# A minibinder on the helical face of a Bacteroidota regulator

The binder covered a mostly helical surface of its target, a helix-turn-helix transcriptional regulator from Bacteroidota. Near the start of the target chain lay a patch of leucine, methionine and isoleucine side chains beside a histidine. Further along ran a hydrophobic strip edged with acidic residues.

Target sequence: MKNKSNTISLDTMIDKHIGKKGTLKRETFEYELSIDLLGQAIREARQQKNLTQEELGEMVGVQKSQISKIENSVKNARIETILKVFSALGAKINFSIEINNRRLAI

Starting minibinder, 89 residues: SFEELAKKALESIEKTFKELFEPVGKLSKNSPDKEVLKVLRKLAIKLAFIEEKIKNFPKEAEKLREEILEFYEKQKKLLLEEFEKRLSQ

The predicted pose of the binder on its target:
Amino acid sequence: MKNKSNTISLDTMIDKHIGKKGTLKRETFEYELSIDLLGQAIREARQQKNLTQEELGEMVGVQKSQISKIENSVKNARIETILKVFSALGAKINFSIEINNRRLAI
Amino acid sequence: SFEELAKKALESIEKTFKELFEPVGKLSKNSPDKEVLKVLRKLAIKLAFIEEKIKNFPKEAEKLREEILEFYEKQKKLLLEEFEKRLSQ
Repeated sequence: MKNKSNTISLDTMIDKHIGKKGTLKRETFEYELSIDLLGQAIREARQQKNLTQEELGEMVGVQKSQISKIENSVKNARIETILKVFSALGAKINFSIEINNRRLAI
Repeated sequence: SFEELAKKALESIEKTFKELFEPVGKLSKNSPDKEVLKVLRKLAIKLAFIEEKIKNFPKEAEKLREEILEFYEKQKKLLLEEFEKRLSQ
């Protein structure tokens, strides 16, 4: 049997330096991480299609600098712009919204 | 082929960890909390993407997926140990 008690986990490191799950600081970190992951997904999809940031910007109608900002973080991007970017990359976005056990998928 | 996909996945994982080890190697016990949090966020982002790609590896090639996962887990362990080591120095 392998000794797994010696394995350091990312969750343990985040617990130590940020906070345990359920705390405000930890929930904020998780939310902001989700926003950053969306930007990273855009960057990887663009690179997969061998497009430059300038070329993607031309397809969407925004400047290269706006594409660069979105790829680093979608935090302040308009939802319309995000949808246009994914559409230009050939991706389909589906939203799943759950309110009081009621699901709405778009 | 699945073997070529696995080779590319391993190369991508290795490159990503190489990029992560650099900023971790600059940390010390005197590093400001802001710098530590910045590095930890970068780790979380990159590791999450690797894990998602491994999860989505073709189901027909489960043995290759397990080998990729094993390599990833080994690299992750080394990185997190270095992170803790750097902060104790």

All structures and binding effects described here were computed, not measured.

In the starting model, the binder's second helix reached from target Ile14 and Ile18 along the strip from Phe29 to Glu44. Its third helix lay over target Ile8, Ser9, Met13, Lys16 and His17. Each variant was compared with its parent, the best design up to that point.

## The His17 patch and the acidic edge

With glutamine in place of binder Leu40 and methionine in place of Glu81, predicted binding was far weaker. In the parent, Leu40 had rested against target Ile14 and Ile18, and Glu81 against target Ile8. The variant could not be placed reliably on the target, so its contacts were unknown. A polar amide may have suited the two isoleucines poorly, but this pair alone could not separate the swaps. Neither was kept.

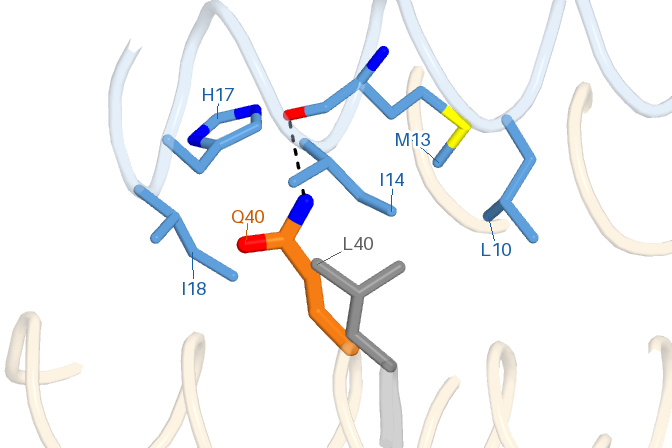
Glutamine in place of binder Leu40 near target Ile14 and Ile18, with the old side chain gray, the new one orange and target residues blue. Each close-up shows one of several predicted models, with close polar atoms joined by dashes; the discussion ignores those that don't recur across predictions.

Tyrosine in place of binder Phe83 was predicted to be neutral. The phenylalanine had lain against target Met13 and His17, while the tyrosine kept Met13 and hydrogen-bonded to His17. Binder Val36 also reached His17, but Leu40 lost target Ile18. These changes may have offset one another, and Phe83 stayed.

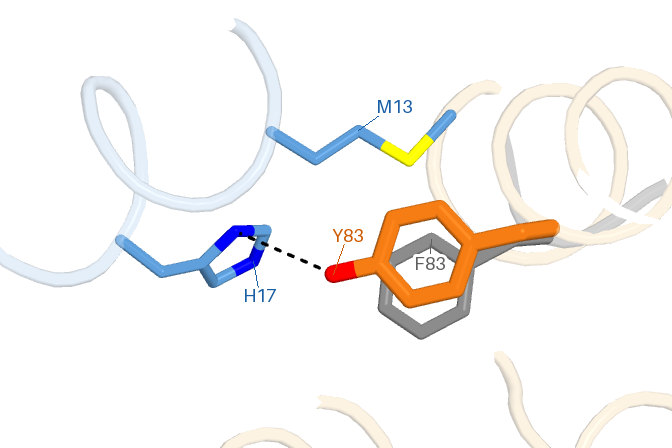
Tyrosine in place of binder Phe83, beside target Met13 and His17.

A variant with tryptophan in place of binder Arg41 came out behind in the prediction. The arginine had leaned on target Phe29 while forming salt bridges with Glu32 and Asp36. No dependable pose emerged for the variant, but an uncharged indole cannot form those bridges, which was a likely cost. Arg41 was retained.

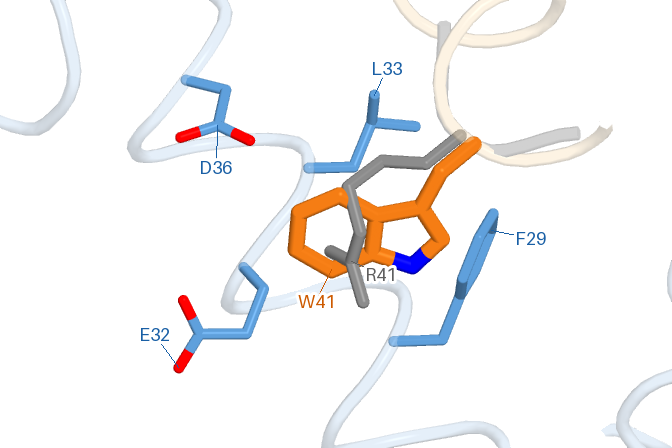
Tryptophan in place of binder Arg41, with target Phe29, Glu32, Leu33 and Asp36.

## Along the binder's second helix

With glutamate in place of binder Asp33 and phenylalanine in place of Leu47, computed binding went up. Asp33 had made no lasting contact, whereas glutamate, one methylene longer, formed a salt bridge with target Lys25. Leu47 had only grazed target Leu10, and the larger ring settled against it. Binder Leu40 also exchanged target Ile14 for His17. Either swap could have supplied the gain, and both entered the new parent.

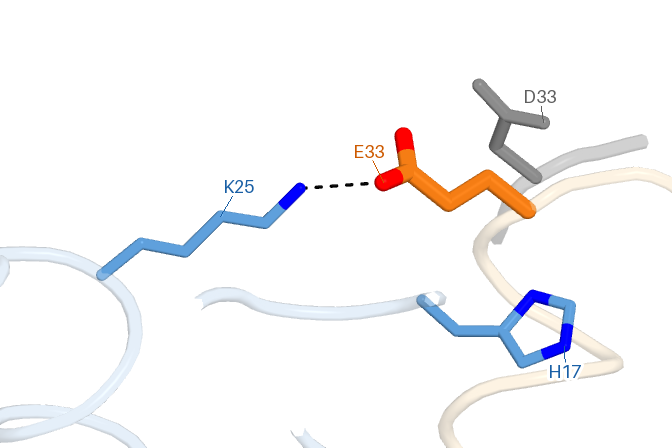
Glutamate in place of binder Asp33, with target His17 and Lys25.

Methionine in place of binder Ala44 left predicted binding about the same. Alanine had touched only target Leu33, while methionine also reached Leu10, Ile14 and Phe29. Binder Leu37 and Leu40 gained target Phe29, though Leu40 lost His17. The contacts did not explain why this broader packing brought no benefit, and alanine remained.

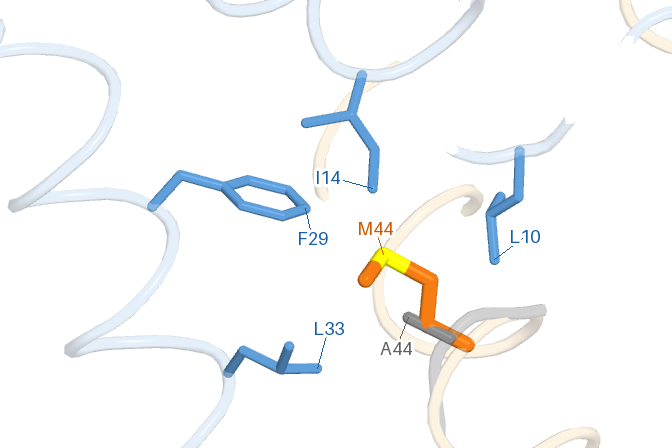
Methionine in place of binder Ala44, among target Leu10, Ile14, Phe29 and Leu33.

Arginine in place of binder Leu40, together with phenylalanine in place of Leu87, was predicted to be deleterious. Arg40 kept the leucine's contacts with target His17 and Ile18 and added Phe29, but brought a charge into largely nonpolar surroundings. Phe87 lost the contact Leu87 had made with His17, and binder Lys46 came near the similarly charged target Arg43. Any of these could have contributed, and the pair was dropped.

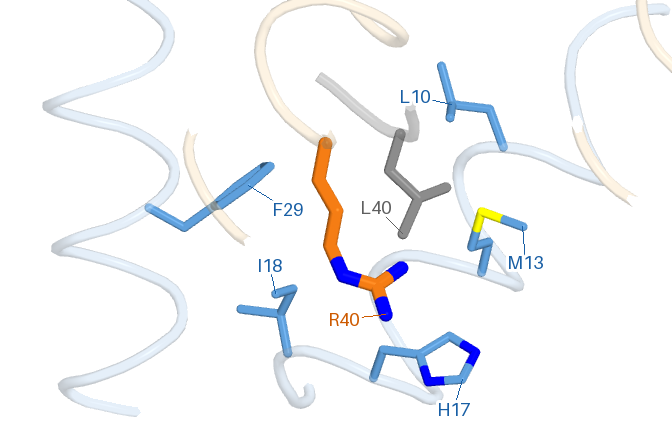
Arginine in place of binder Leu40, near target His17, Ile18 and Phe29.

## The strip around target Gln40

With valine in place of binder Ile45, predicted binding was stronger. Isoleucine had touched target Leu33, Asp36, Leu37 and Gln40, and valine kept all but Leu33. Elsewhere, binder Lys46 gained a hydrogen bond to target Gln40, while binder Leu40 and Arg41 gained packing against target Phe29 and Glu32, respectively. The smaller side chain may have let the helices seat together better. This variant became the parent.

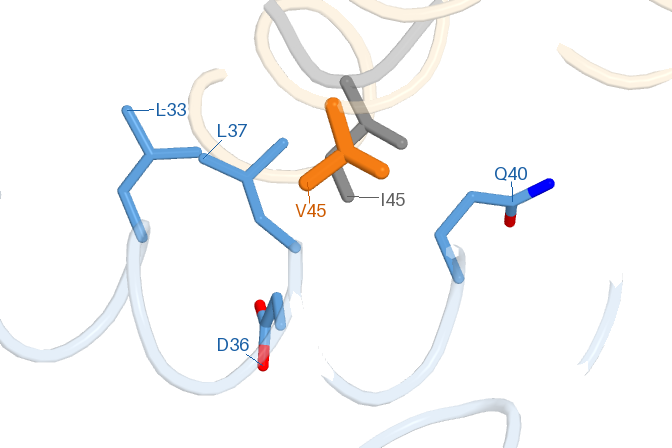
Valine in place of binder Ile45, facing target Leu33, Asp36, Leu37 and Gln40.

Tyrosine in place of binder Phe49 sent computed binding down. Both rings lay against target Leu37, Gln40, Ala41 and Glu44, and the hydroxyl added a hydrogen bond to the Ala41 backbone. The contacts showed no obvious penalty, although stripping water from the hydroxyl may have cost more than the bond returned. Phe49 was kept.

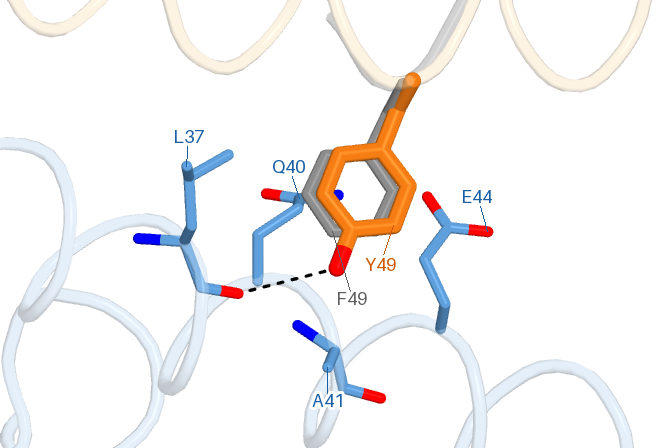
Tyrosine in place of binder Phe49, with target Leu37, Gln40, Ala41 and Glu44.

## From the target's Ile8 loop to Phe29

Methionine in place of binder Glu81, this time alone, came out level in the prediction and was not adopted. Both side chains rested on target Ile8, so that contact apparently needed no charge. Although the parent had since changed, this pointed to glutamine at binder position 40 as the likely cause of the earlier pair's large loss.

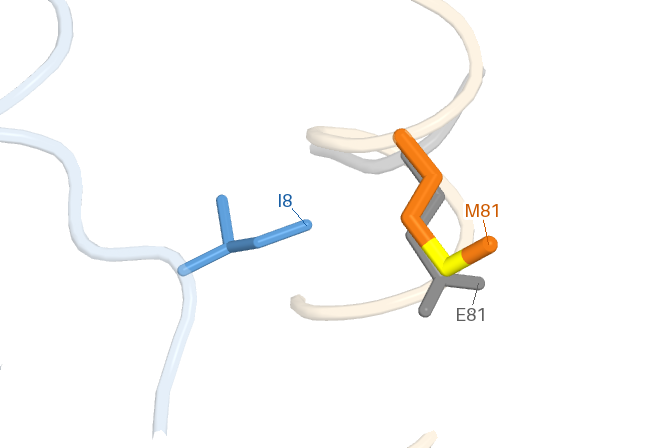
Methionine in place of binder Glu81, next to target Ile8.

Lysine in place of binder Leu40 made predicted binding far weaker. Leucine had touched target Phe29 in this parent, and lysine touched both Phe29 and His17. On the third helix, binder Leu80 and Glu81 both lost target Ile8. Burying a charge in the hydrophobic patch was a plausible cause, in keeping with the arginine variant. Leucine stayed.

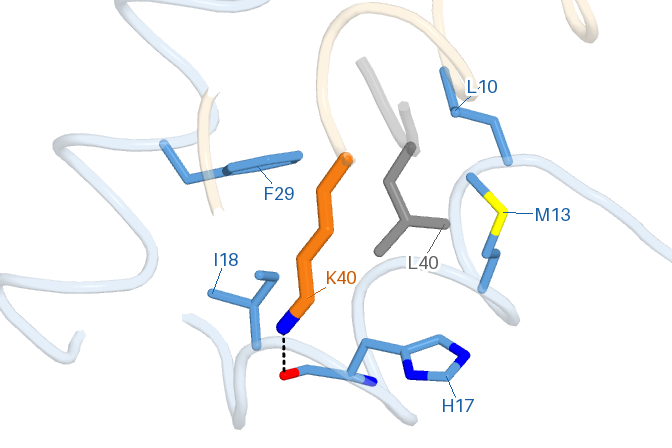
Lysine in place of binder Leu40, near target His17, Ile18 and Phe29.

Alanine in place of binder Leu37 came out ahead in the prediction. Leucine had pressed against target Ile18, whereas alanine only brushed Ile18 and Phe29. Binder Leu43 gained target Leu10, and binder Leu80 lost target Met13. The direct contacts did not account for the gain, though removing bulk may again have eased the fit of the helix. Ala37 was carried forward.

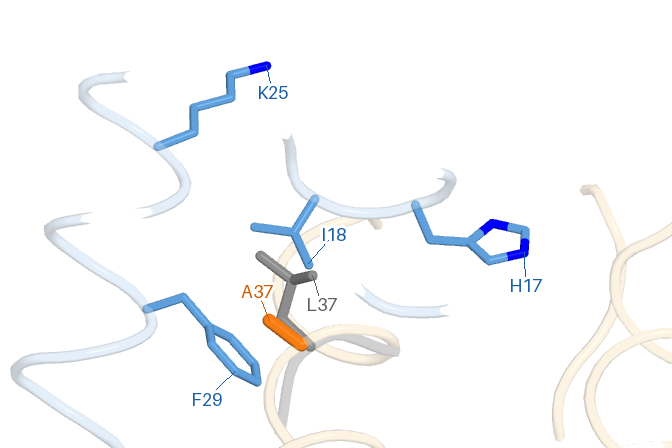
Alanine in place of binder Leu37, with target His17, Ile18, Lys25 and Phe29.

## Around target Leu10, Met13 and His17

With phenylalanine in place of binder Leu43, computed binding held steady. The ring met target Leu10 as the leucine had, and no other contacts changed. Either hydrophobic side chain seemed adequate, and the parent stood.

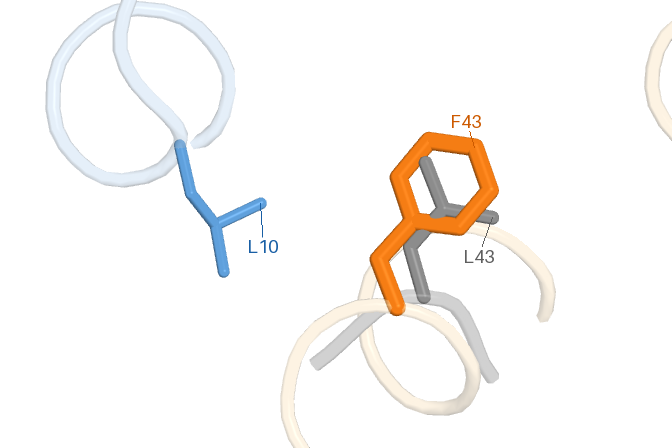
Phenylalanine in place of binder Leu43, beside target Leu10.

Tyrosine in place of binder Leu40 was predicted to be neutral. It kept the leucine's contacts with target Ile14, Ile18 and Phe29, added Leu10, Met13 and His17, and hydrogen-bonded to His17 and the Met13 backbone. However, binder Phe83 lost target His17 and binder Glu84 lost target Met13, so the ring may have gained surface at the third helix's expense. The swap was not kept, but it suggested that this position tolerated size better than charge.

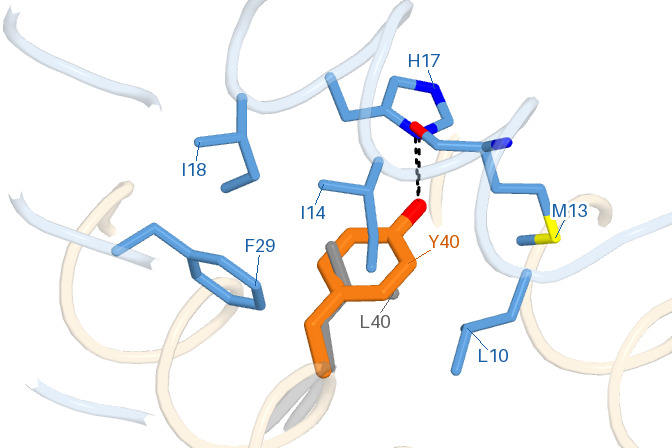
Tyrosine in place of binder Leu40, among target Leu10, Met13, Ile14, His17, Ile18 and Phe29.

Alanine in place of binder Leu87 made little difference to predicted binding. Leucine had lain against target His17, which alanine scarcely reached. This contact near the end of the binder therefore appeared dispensable, though the parent kept its leucine.

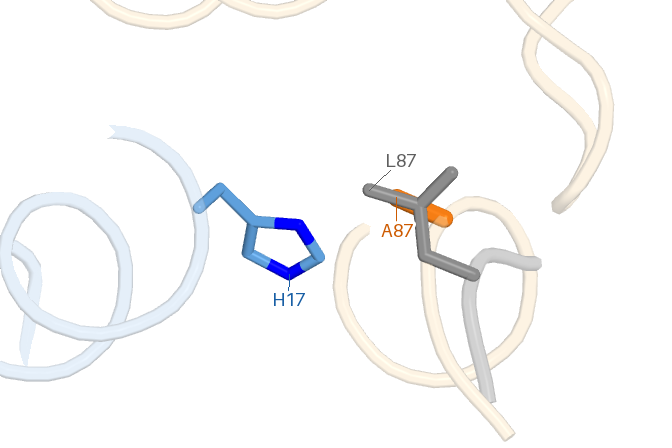
Alanine in place of binder Leu87, near target His17.

## The binder's aromatic contacts

A variant with valine in place of binder Phe49 and arginine in place of Phe83 came out about even in the prediction. Of target Leu37, Gln40, Ala41 and Glu44, valine retained only Gln40. Arginine skimmed target Met13, where the ring had covered both Met13 and His17, and binder Leu80 regained Met13. The contacts left it unclear why so much lost packing cost so little. Neither swap was carried forward.

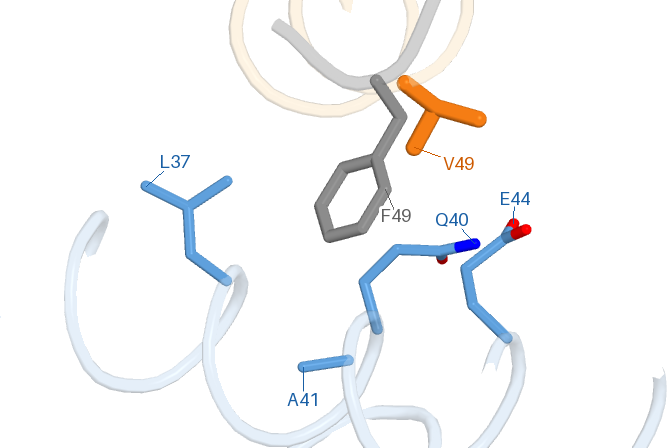
Valine in place of binder Phe49, with target Leu37, Gln40, Ala41 and Glu44.

Tyrosine in place of binder Phe83, now on the newer parent, was again predicted to be neutral. It preserved the ring's packing against target Met13 and His17 and added a hydrogen bond to His17. That bond may simply have replaced one with water, and phenylalanine remained.

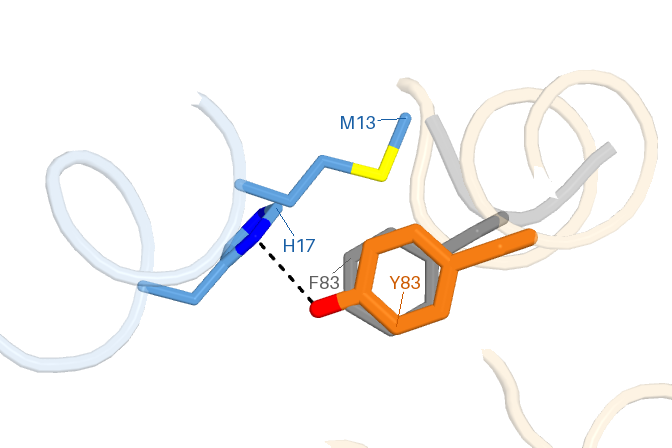
Tyrosine in place of binder Phe83, with target Met13 and His17.

With leucine in place of binder Phe47, restoring the starting residue, computed binding was essentially unchanged. The ring's packing against target Leu10 dwindled to a light touch, and binder Leu43 also lost Leu10. Binder Leu80 and Glu84 gained target Met13 and His17, respectively. This hinted that Glu33 had supplied most of the earlier paired gain, although the intervening swaps left that uncertain. Phe47 stayed.

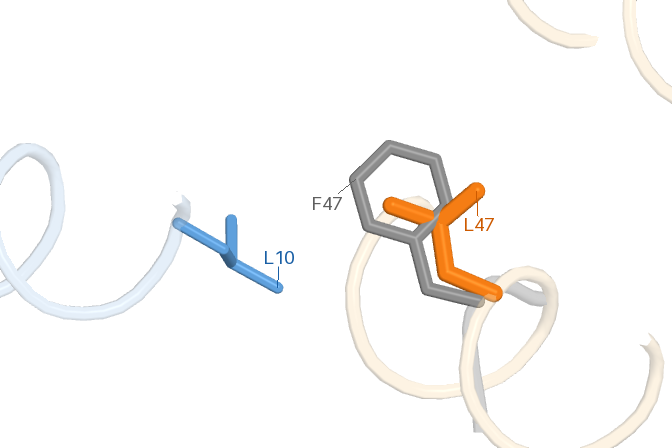
Leucine in place of binder Phe47, beside target Leu10.

## The whole interface

The best design carried glutamate in place of Asp33, alanine in place of Leu37, valine in place of Ile45 and phenylalanine in place of Leu47, all on the binder's second helix. Its predicted binding was far stronger than that of the starting design, and its interface was modelled with confidence.

Final sequence: SFEELAKKALESIEKTFKELFEPVGKLSKNSPEKEVAKVLRKLAVKFAFIEEKIKNFPKEAEKLREEILEFYEKQKKLLLEEFEKRLSQ

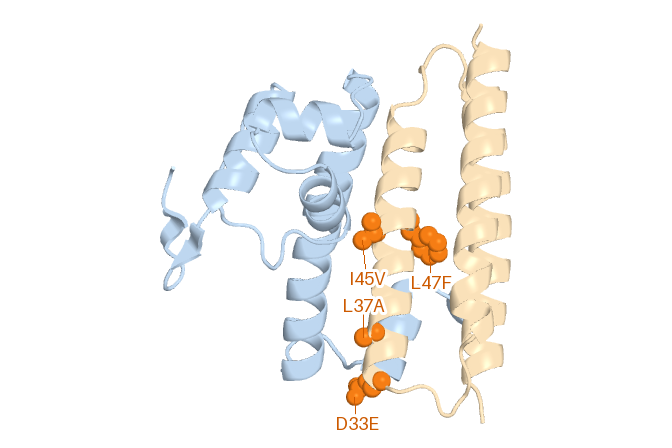
The final complex, with the target pale blue, the binder pale orange and side chains that differ from the start as orange spheres.

The predictions favored a second helix with a hydrophobic center and complementary charges around it. Binder position 40, facing target Ile14, Ile18 and Phe29, called for a largely nonpolar side chain such as leucine or tyrosine. Binder Arg41 suited target Glu32 and Asp36, and glutamate at binder position 33 had the reach for target Lys25. The salt bridges from binder Lys53 and Glu84 to target Glu44 and Lys16 were also present in the final model, but were never tested by a swap.

Smaller side chains were favored at binder positions 37 and 45, where alanine and valine outperformed leucine and isoleucine. Extra hydrophobic bulk at 43, 44 or 47 gave no clear predicted benefit by itself, and third-helix positions 81, 83 and 87 each tolerated change. The predictions argued against charged or strongly polar side chains at binder position 40, tryptophan at 41 and tyrosine at 49. Across the series, they favored good fit and well-placed charge over simply adding contacts or hydrogen bonds.